# Nanobody substitutions against a DUF4242 protein

The target was a DUF4242 domain-containing protein from Pseudomonadota.

Target sequence: MPTLYYVQGFRAKGRKLEPDVPQAKKTAEAAIAAAERIALTRAGVWAYSADVDVEADTYDEPKVLFSAGTLPEGLLG

Starting nanobody, numbered sequentially rather than by an antibody scheme: QLQLVESGGGLVQAGGSLRLSCTASGRADIMGWFRQGPGKEREFVALIVVEVDVTYYADSVKGRFTISRDNAKNTLYLQMNSLKSEDTAVYYCAAIDLGILSSDGSRYWGKGTRVTVSS

Structure prediction before any mutation:
Amino acid sequence: MPTLYYVQGFRAKGRKLEPDVPQAKKTAEAAIAAAERIALTRAGVWAYSADVDVEADTYDEPKVLFSAGTLPEGLLG
Amino acid sequence: QLQLVESGGGLVQAGGSLRLSCTASGRADIMGWFRQGPGKEREFVALIVVEVDVTYYADSVKGRFTISRDNAKNTLYLQMNSLKSEDTAVYYCAAIDLGILSSDGSRYWGKGTRVTVSS
Repeated sequence: MPTLYYVQGFRAKGRKLEPDVPQAKKTAEAAIAAAERIALTRAGVWAYSADVDVEADTYDEPKVLFSAGTLPEGLLG
Repeated sequence: QLQLVESGGGLVQAGGSLRLSCTASGRADIMGWFRQGPGKEREFVALIVVEVDVTYYADSVKGRFTISRDNAKNTLYLQMNSLKSEDTAVYYCAAIDLGILSSDGSRYWGKGTRVTVSS
């Protein structure tokens, strides 16, 4: 089951958080490092891993690798 | 809607090689190959994470198959070497949209291309 790594920032827009397009990274370390950099210019950020269930039409819930700042309600939980 | 068109299938003797192609009408986050043998369920073969070119393979094809992509032609390839009779299947190109972990993901499938490996 392949493990994928992503980082995603969130921008404040009025009363809401607008999500950036997630960026794929080659390793957990790369995703975390990118998240730390992005945190400097975003309201919130998270780095996560996701296992792709290649035999189902869904993928597993992401594992949080790193988070900072303000994130949408329910994202981590 | 993303469209995927496969080509390159055919009849080949065991030990031989084939190269499958899949032309996509647009970009996807993940592209890959799946196959369905006679009387079997569809199974994973290989995938590539387009942005970073990271690849994954089913154990049954590791070392024999290579997935690759030509960005300029928006074309996915599967180089199949050392073919075995159990590789006989319809091979499907797939694209997976992961840009929406907060919403529905989607898989897009081609029509398939048939590969028959004779012994």

All structures and binding outcomes here were predicted by modelling, and none was measured.

## 1. V52Q+Y56N+R107L

The starting binder, the first baseline, could not be placed reliably on the target, so its V52, Y56 and R107 had no assignable contacts. The substitutions yielded a binder predicted to grip less firmly. It had no reliable placement either, leaving the loss unexplained.

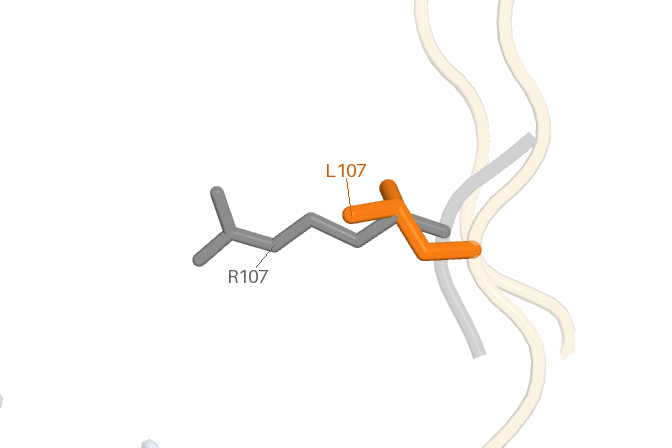
R107L, with the old binder overlaid on the new pose and no target residue near enough to draw; close-ups show old side chains gray, new ones orange and target residues blue. Throughout, dashed lines are the polar contacts of just the one model drawn; the text counts only contacts that most of the models share.

## 2. D97Q+D104G

This mutant lost two binder aspartates with no known partners. Adding the pair was expected to leave binding about the same, and it was not kept. The binding mode stayed uncertain.

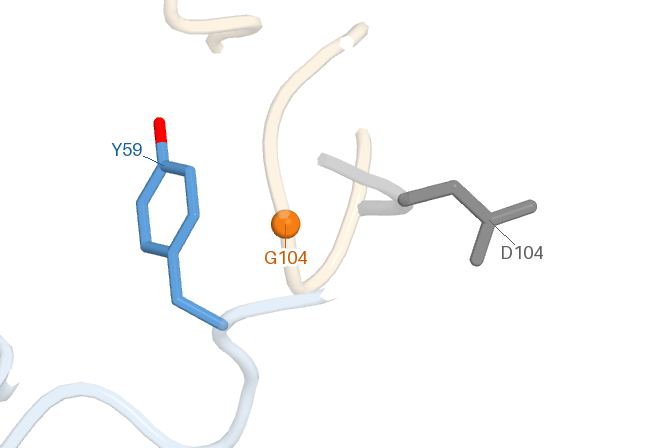
D104G near target Y59, with the old binder overlaid on the new pose.

## 3. L47Y+E51P+Y56F+G105D

These substitutions also replaced residues of the unplaced starting binder. We expected this variant to bind more weakly than the baseline. Without a trustworthy pose, no cause could be identified.

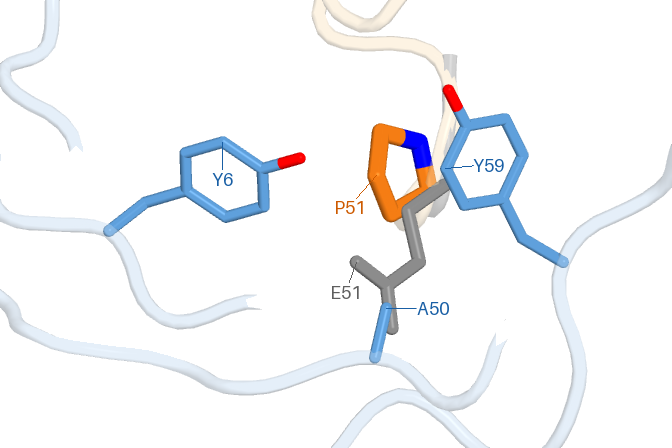
E51P near target Y6, A50 and Y59, with the old binder overlaid on the new pose.

## 4. G99H+S103R+D104G+G105K

All four positions lay in the binder's CDR3 loop, with no established contacts. The set counted as a predicted upgrade to binding and became the baseline.

A credible pose emerged. Binder K105 hydrogen-bonded to the backbone of target D53, A56 and T58 and packed against D57, while binder R103 formed a salt bridge with target E61. Binder G104 grazed target Y59, and binder H99 had no consistent partner. Positive charge probably suited this acidic target loop, though no substitution was tested alone.

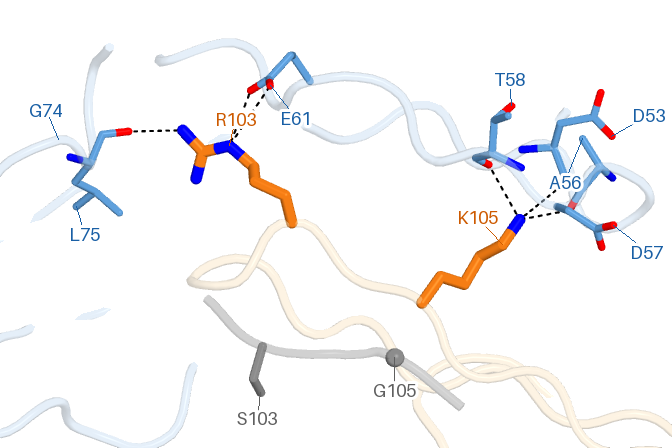
G105K and S103R with target D53, A56, D57, T58 and E61.

## 5. A28S+D97Q+H99P+K105I

Of these binder residues, only K105 had steadily engaged the target, at D53 and A56 to T58. The mutant was predicted to hold the target less firmly than the baseline. Its pose became uncertain. Isoleucine cannot donate lysine's side-chain hydrogen bonds, a plausible cause, although proline may also have distorted CDR3.

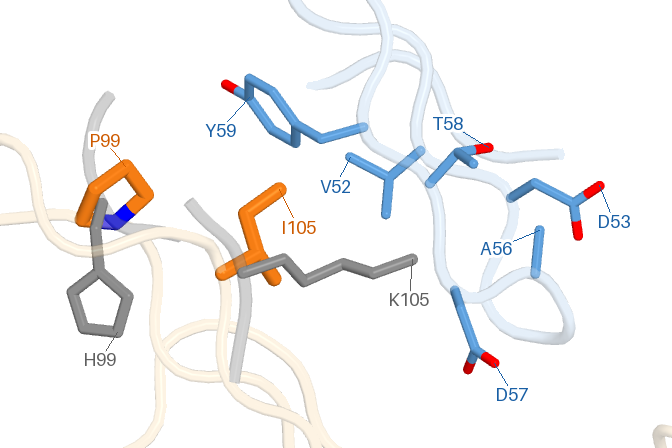
K105I and H99P overlaid on the earlier pose, with target V52, D53 and A56 to Y59.

## 6. I30E+R107Q

Binder I30 had rested against target L4 and V52. Binder R107 had hydrogen-bonded to the backbone of target V54, E55 and A56 and formed a salt bridge with D57. Adding these substitutions was expected to weaken binding. No dependable pose remained; either a charge beside nonpolar residues or the missing arginine could have been responsible.

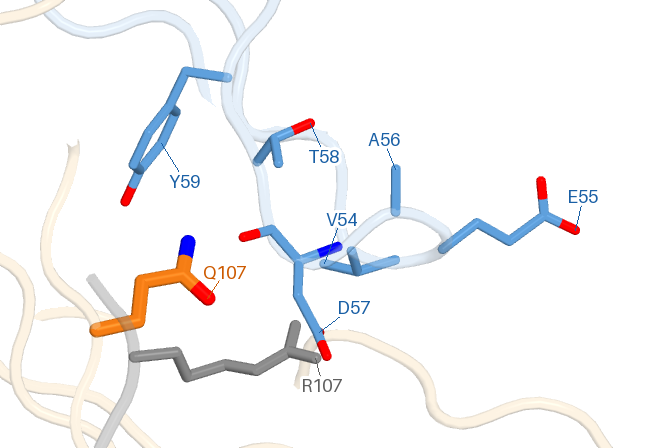
R107Q with target V54 to Y59.

## 7. D29W+V52R+I96L+R107V

Binder D29 had brushed target Y6, and binder V52 had lain against target A24, K25 and K26. Binder I96 had contacted target V54, in the acidic loop held by binder R107. For this variant, we expected far weaker binding than the baseline's. It could not be placed reliably. Valine lacks arginine's charge and hydrogen-bond donors, which may have contributed, as may the added bulk at binder positions 29 and 52.

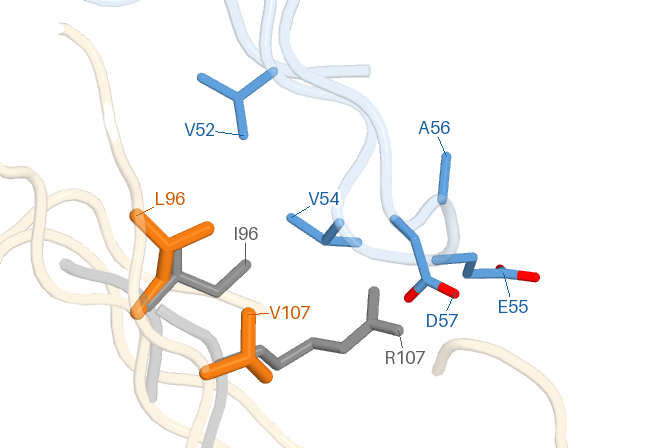
R107V and I96L overlaid on the earlier pose, with target V52 and V54 to D57.

## 8. D53G+L101F+R103S

Binder D53 had no regular partner, binder L101 had touched target P19, and binder R103 had paired with target E61. The combination amounted to a neutral change in predicted binding and was not carried forward.

Binder F101 met target L75, and the backbones of binder S103 and I100 hydrogen-bonded to target Y59. Binder K105 gained a backbone bond with target D57 and packing on T58, while binder I30 left target V52. The new backbone bonds may have offset the lost salt bridge.

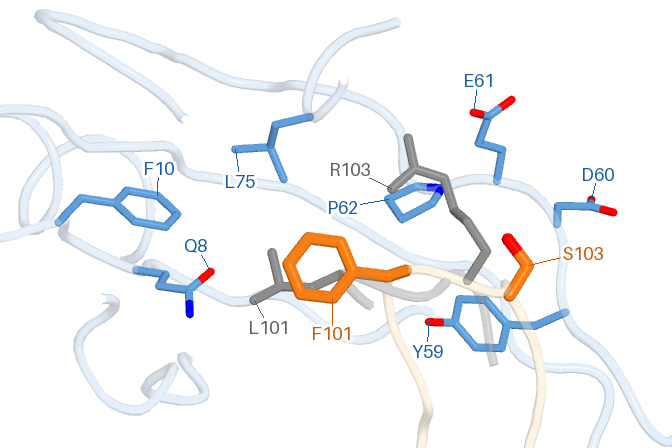
R103S and L101F with target F10, Y59, E61 and L75.

## 9. D29R+Y56R

Binder D29 had lightly touched target Y6, and binder Y56 had packed against target P2. The two arginines yielded a binder modelled to grip far less firmly. Its placement was unresolved. Aromatic rings pack well against proline, so losing the tyrosine may have mattered, but D29R could have shared the blame.

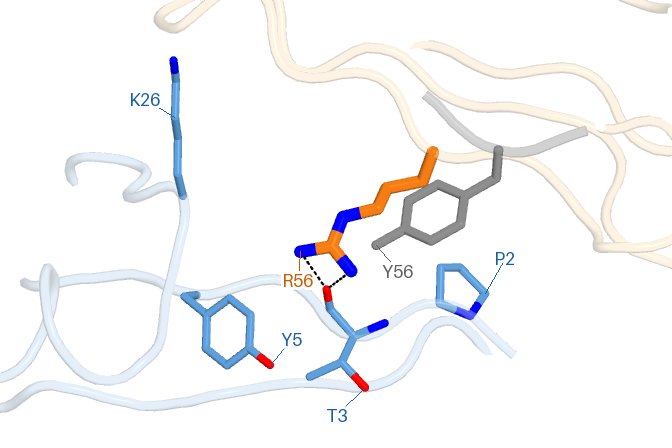
Y56R with target P2, T3, Y5 and K26.

## 10. V52L+I96L+L98S+G104R

Binder V52 had contacted target A24 to K26, and binder I96 target V54. Binder L98 had sat against target Y6, V52 and Y59, the last also grazed by binder G104. Adding this set was predicted to make binding weaker. No convincing pose resulted. Serine probably gave up leucine's nonpolar packing, though the other changes may have fitted poorly too.

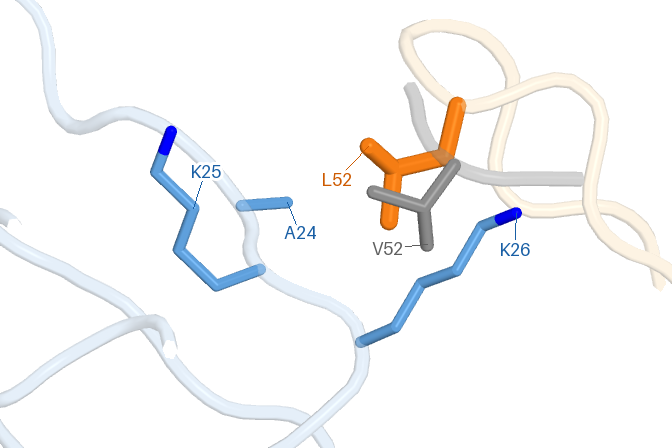
V52L with target A24, K25 and K26.

## 11. V49I+D53G+S102R

Binder V49 had packed against L4 on a target strand, whereas binder D53 and S102 had no lasting contacts. We expected this variant to bind far more strongly, and it became the baseline.

Binder I49 still met target L4, and binder G53 and R102 had no steady partners, but binder K105 gained a salt bridge with target D60. Fuller packing and a more positive charge may both have helped, although the contacts only partly explained so large a gain.

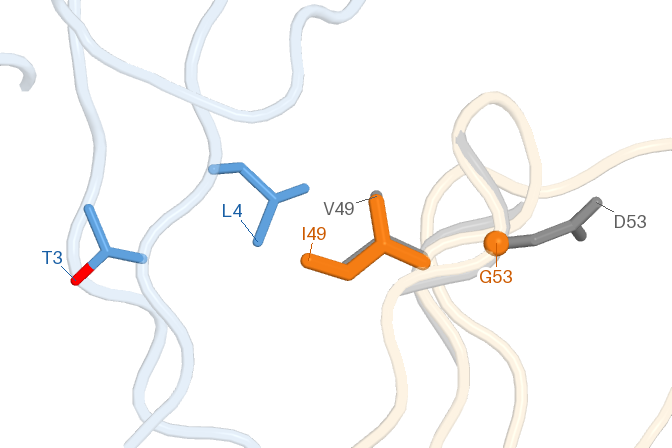
V49I and D53G with target T3 and L4.

## 12. D97Q+R103K

Binder D97 had made no consistent contact, while binder R103 now packed on target Y59 and paired with E61. The substitutions ranked as an upgrade to computed binding and were carried into the baseline.

Binder K103 kept the packing without the salt bridge, and binder Q97 remained unpartnered. Elsewhere, binder L47 reached target V54 and binder L101 reached target F10. This extra packing, or shedding a negative charge, might account for the gain.

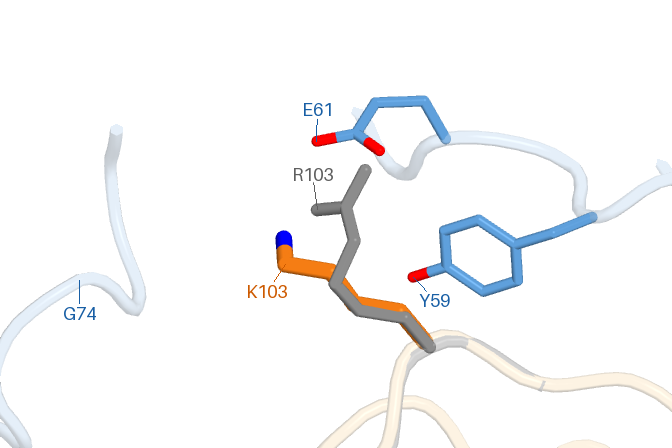
R103K with target Y59, E61 and G74.

## 13. Y56L+L101F+R107K

Binder Y56 had contacted target P2, and binder L101 target F10 and P19. Binder R107 had bound the backbone of target V54 and E55, packed on E55 and paired with D57. The resulting binder had a much looser predicted grip than the baseline.

Binder L56 only skimmed target M1 and P2, and binder K107 kept the polar bonds but not the packing. Binder F101 added target L75, and binder I100 added target P62. Since L101F had appeared in a neutral mutant, poorer packing at the other two positions seemed the likelier cause.

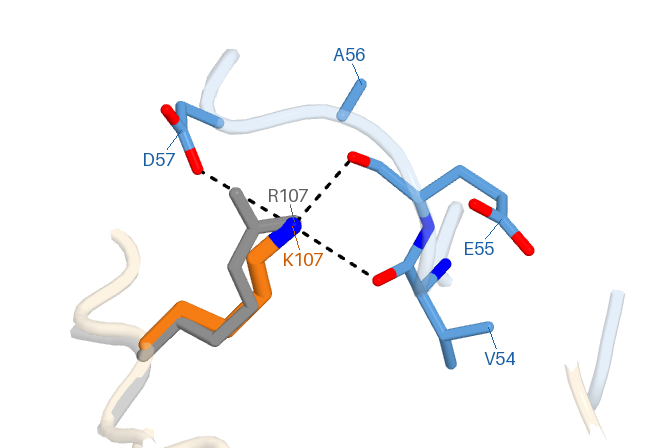
R107K with target V54 to D57.

## 14. K103R+G104S+K105I

Binder K103 and, faintly, G104 had touched target Y59. Binder K105 had bonded to the acidic loop's backbone and to target D60. Adding these substitutions was expected to weaken binding greatly.

Binder R103 regained target E61, and binder S104 made a backbone hydrogen bond to target Y59. Binder I105 packed along target D57 to Y59 without lysine's polar bonds. Binder F34 and R107 each lost an interaction with target E55, and binder L101 left target F10. As in mutant 5, the missing K105 was a likely cause.

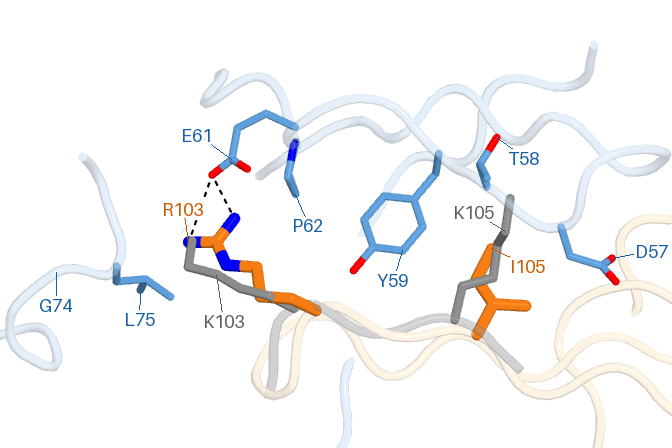
K105I and K103R with target D57, T58, Y59 and E61.

## 15. L47G+Y56R+K103E

Binder L47 had packed against target P2 and V54, binder Y56 against target P2, and binder K103 against target Y59. For this mutant, we expected binding far below the baseline's. Its pose was undetermined. The changes plausibly stripped packing from target P2 and brought a repelling charge to the acidic loop.

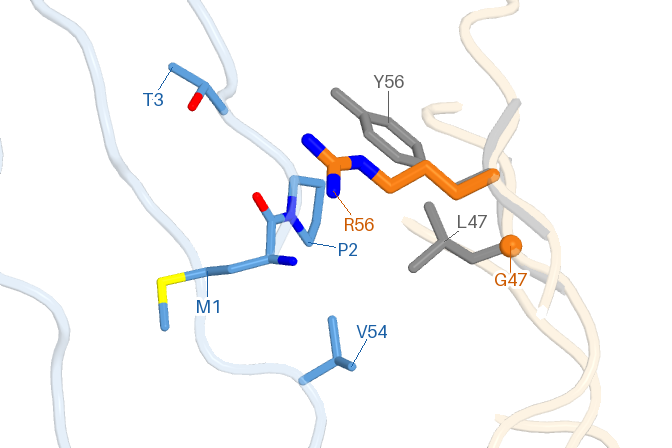
Y56R and L47G overlaid on the earlier pose, with target M1, P2, T3 and V54.

## 16. L101W+R107H

Binder L101 had nestled against target F10 and P19, and binder R107 had held target V54, E55 and D57. The pair was a large downgrade to predicted binding.

Binder W101 moved to target P72 and L75, binder H107 merely packed on target V54, and binder K105 lost its salt bridge to target D60. Histidine, shorter and mostly uncharged, probably could not replace arginine, and tryptophan may have been too large for leucine's site.

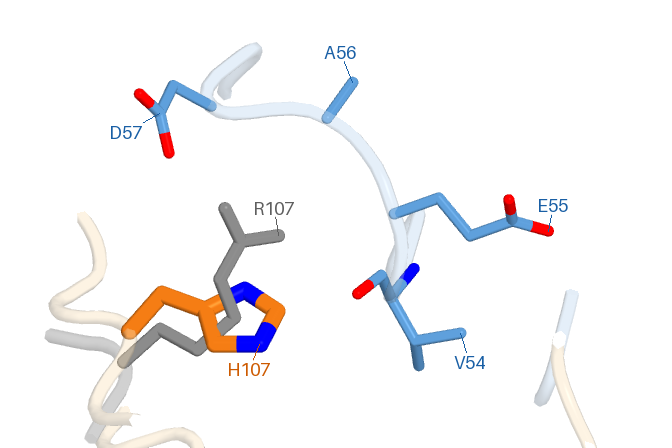
R107H with target V54 to D57.

## 17. I96M+I100Y+L101N+R107L

Binder I96 had touched target V54, binder I100 target W46 and Y48, and binder L101 target F10 and P19, while binder R107 had held the acidic loop. These substitutions yielded a binder predicted to grip far less firmly. No reliable pose was found. Disturbed packing on the target's strands and the loss of arginine's bonds were both plausible reasons.

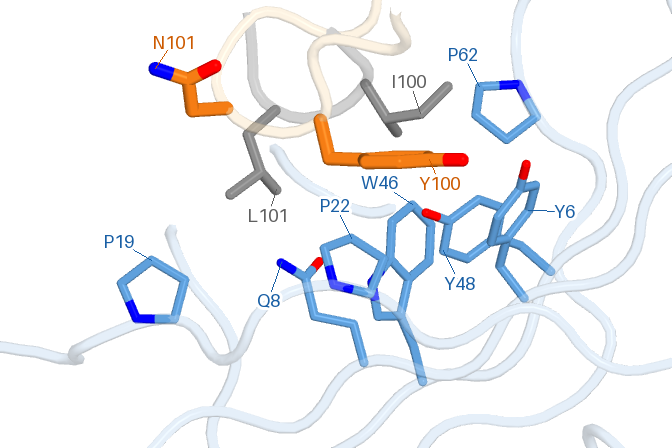
I100Y and L101N with target Y6, Q8, P19, W46 and Y48.

## What the predictions favored

The best design was mutant 12, predicted to bind far better than the start. It carried V49I+D53G+D97Q+G99H+S102R+S103K+D104G+G105K.

Final sequence: QLQLVESGGGLVQAGGSLRLSCTASGRADIMGWFRQGPGKEREFVALIIVEVGVTYYADSVKGRFTISRDNAKNTLYLQMNSLKSEDTAVYYCAAIQLHILRKGKSRYWGKGTRVTVSS

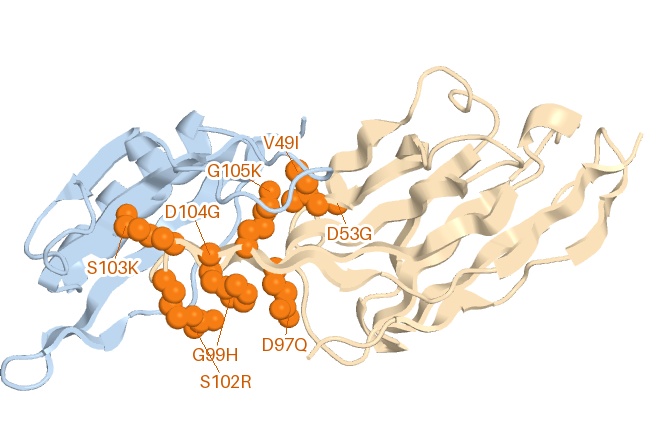
The final complex, with the target pale blue, the binder pale orange and side chains that differ from the start as orange spheres.

The predictions favored long, positive hydrogen-bond donors facing the target's acidic loop. Binder K105 and R107 bonded to its backbone and paired with target D60 and D57, respectively. Binder position 103 was more permissive, and its salt bridge to target E61 appeared dispensable.

Around these, the models favored medium-sized nonpolar side chains: binder I30 and I49 on target L4, binder L98 on target V52, and binder L47 and I96, alongside F34, on target V54. Binder I100 covered target W46 and Y48, and binder L101 covered target F10 and P19. Binder Y56 supplied an aromatic ring for target P2, binder E51 and V52 lined the target's Q23 to K26 loop, and binder D29 hydrogen-bonded to target Y6.

The predictions argued against replacing binder Y56, I96, K105 or R107, since every mutant that did so fared worse, even with similar residues. Acidic replacements at binder positions 30, 103 and 105 also appeared only in poorer mutants. All substitutions were made in groups, so these preferences remained inferences.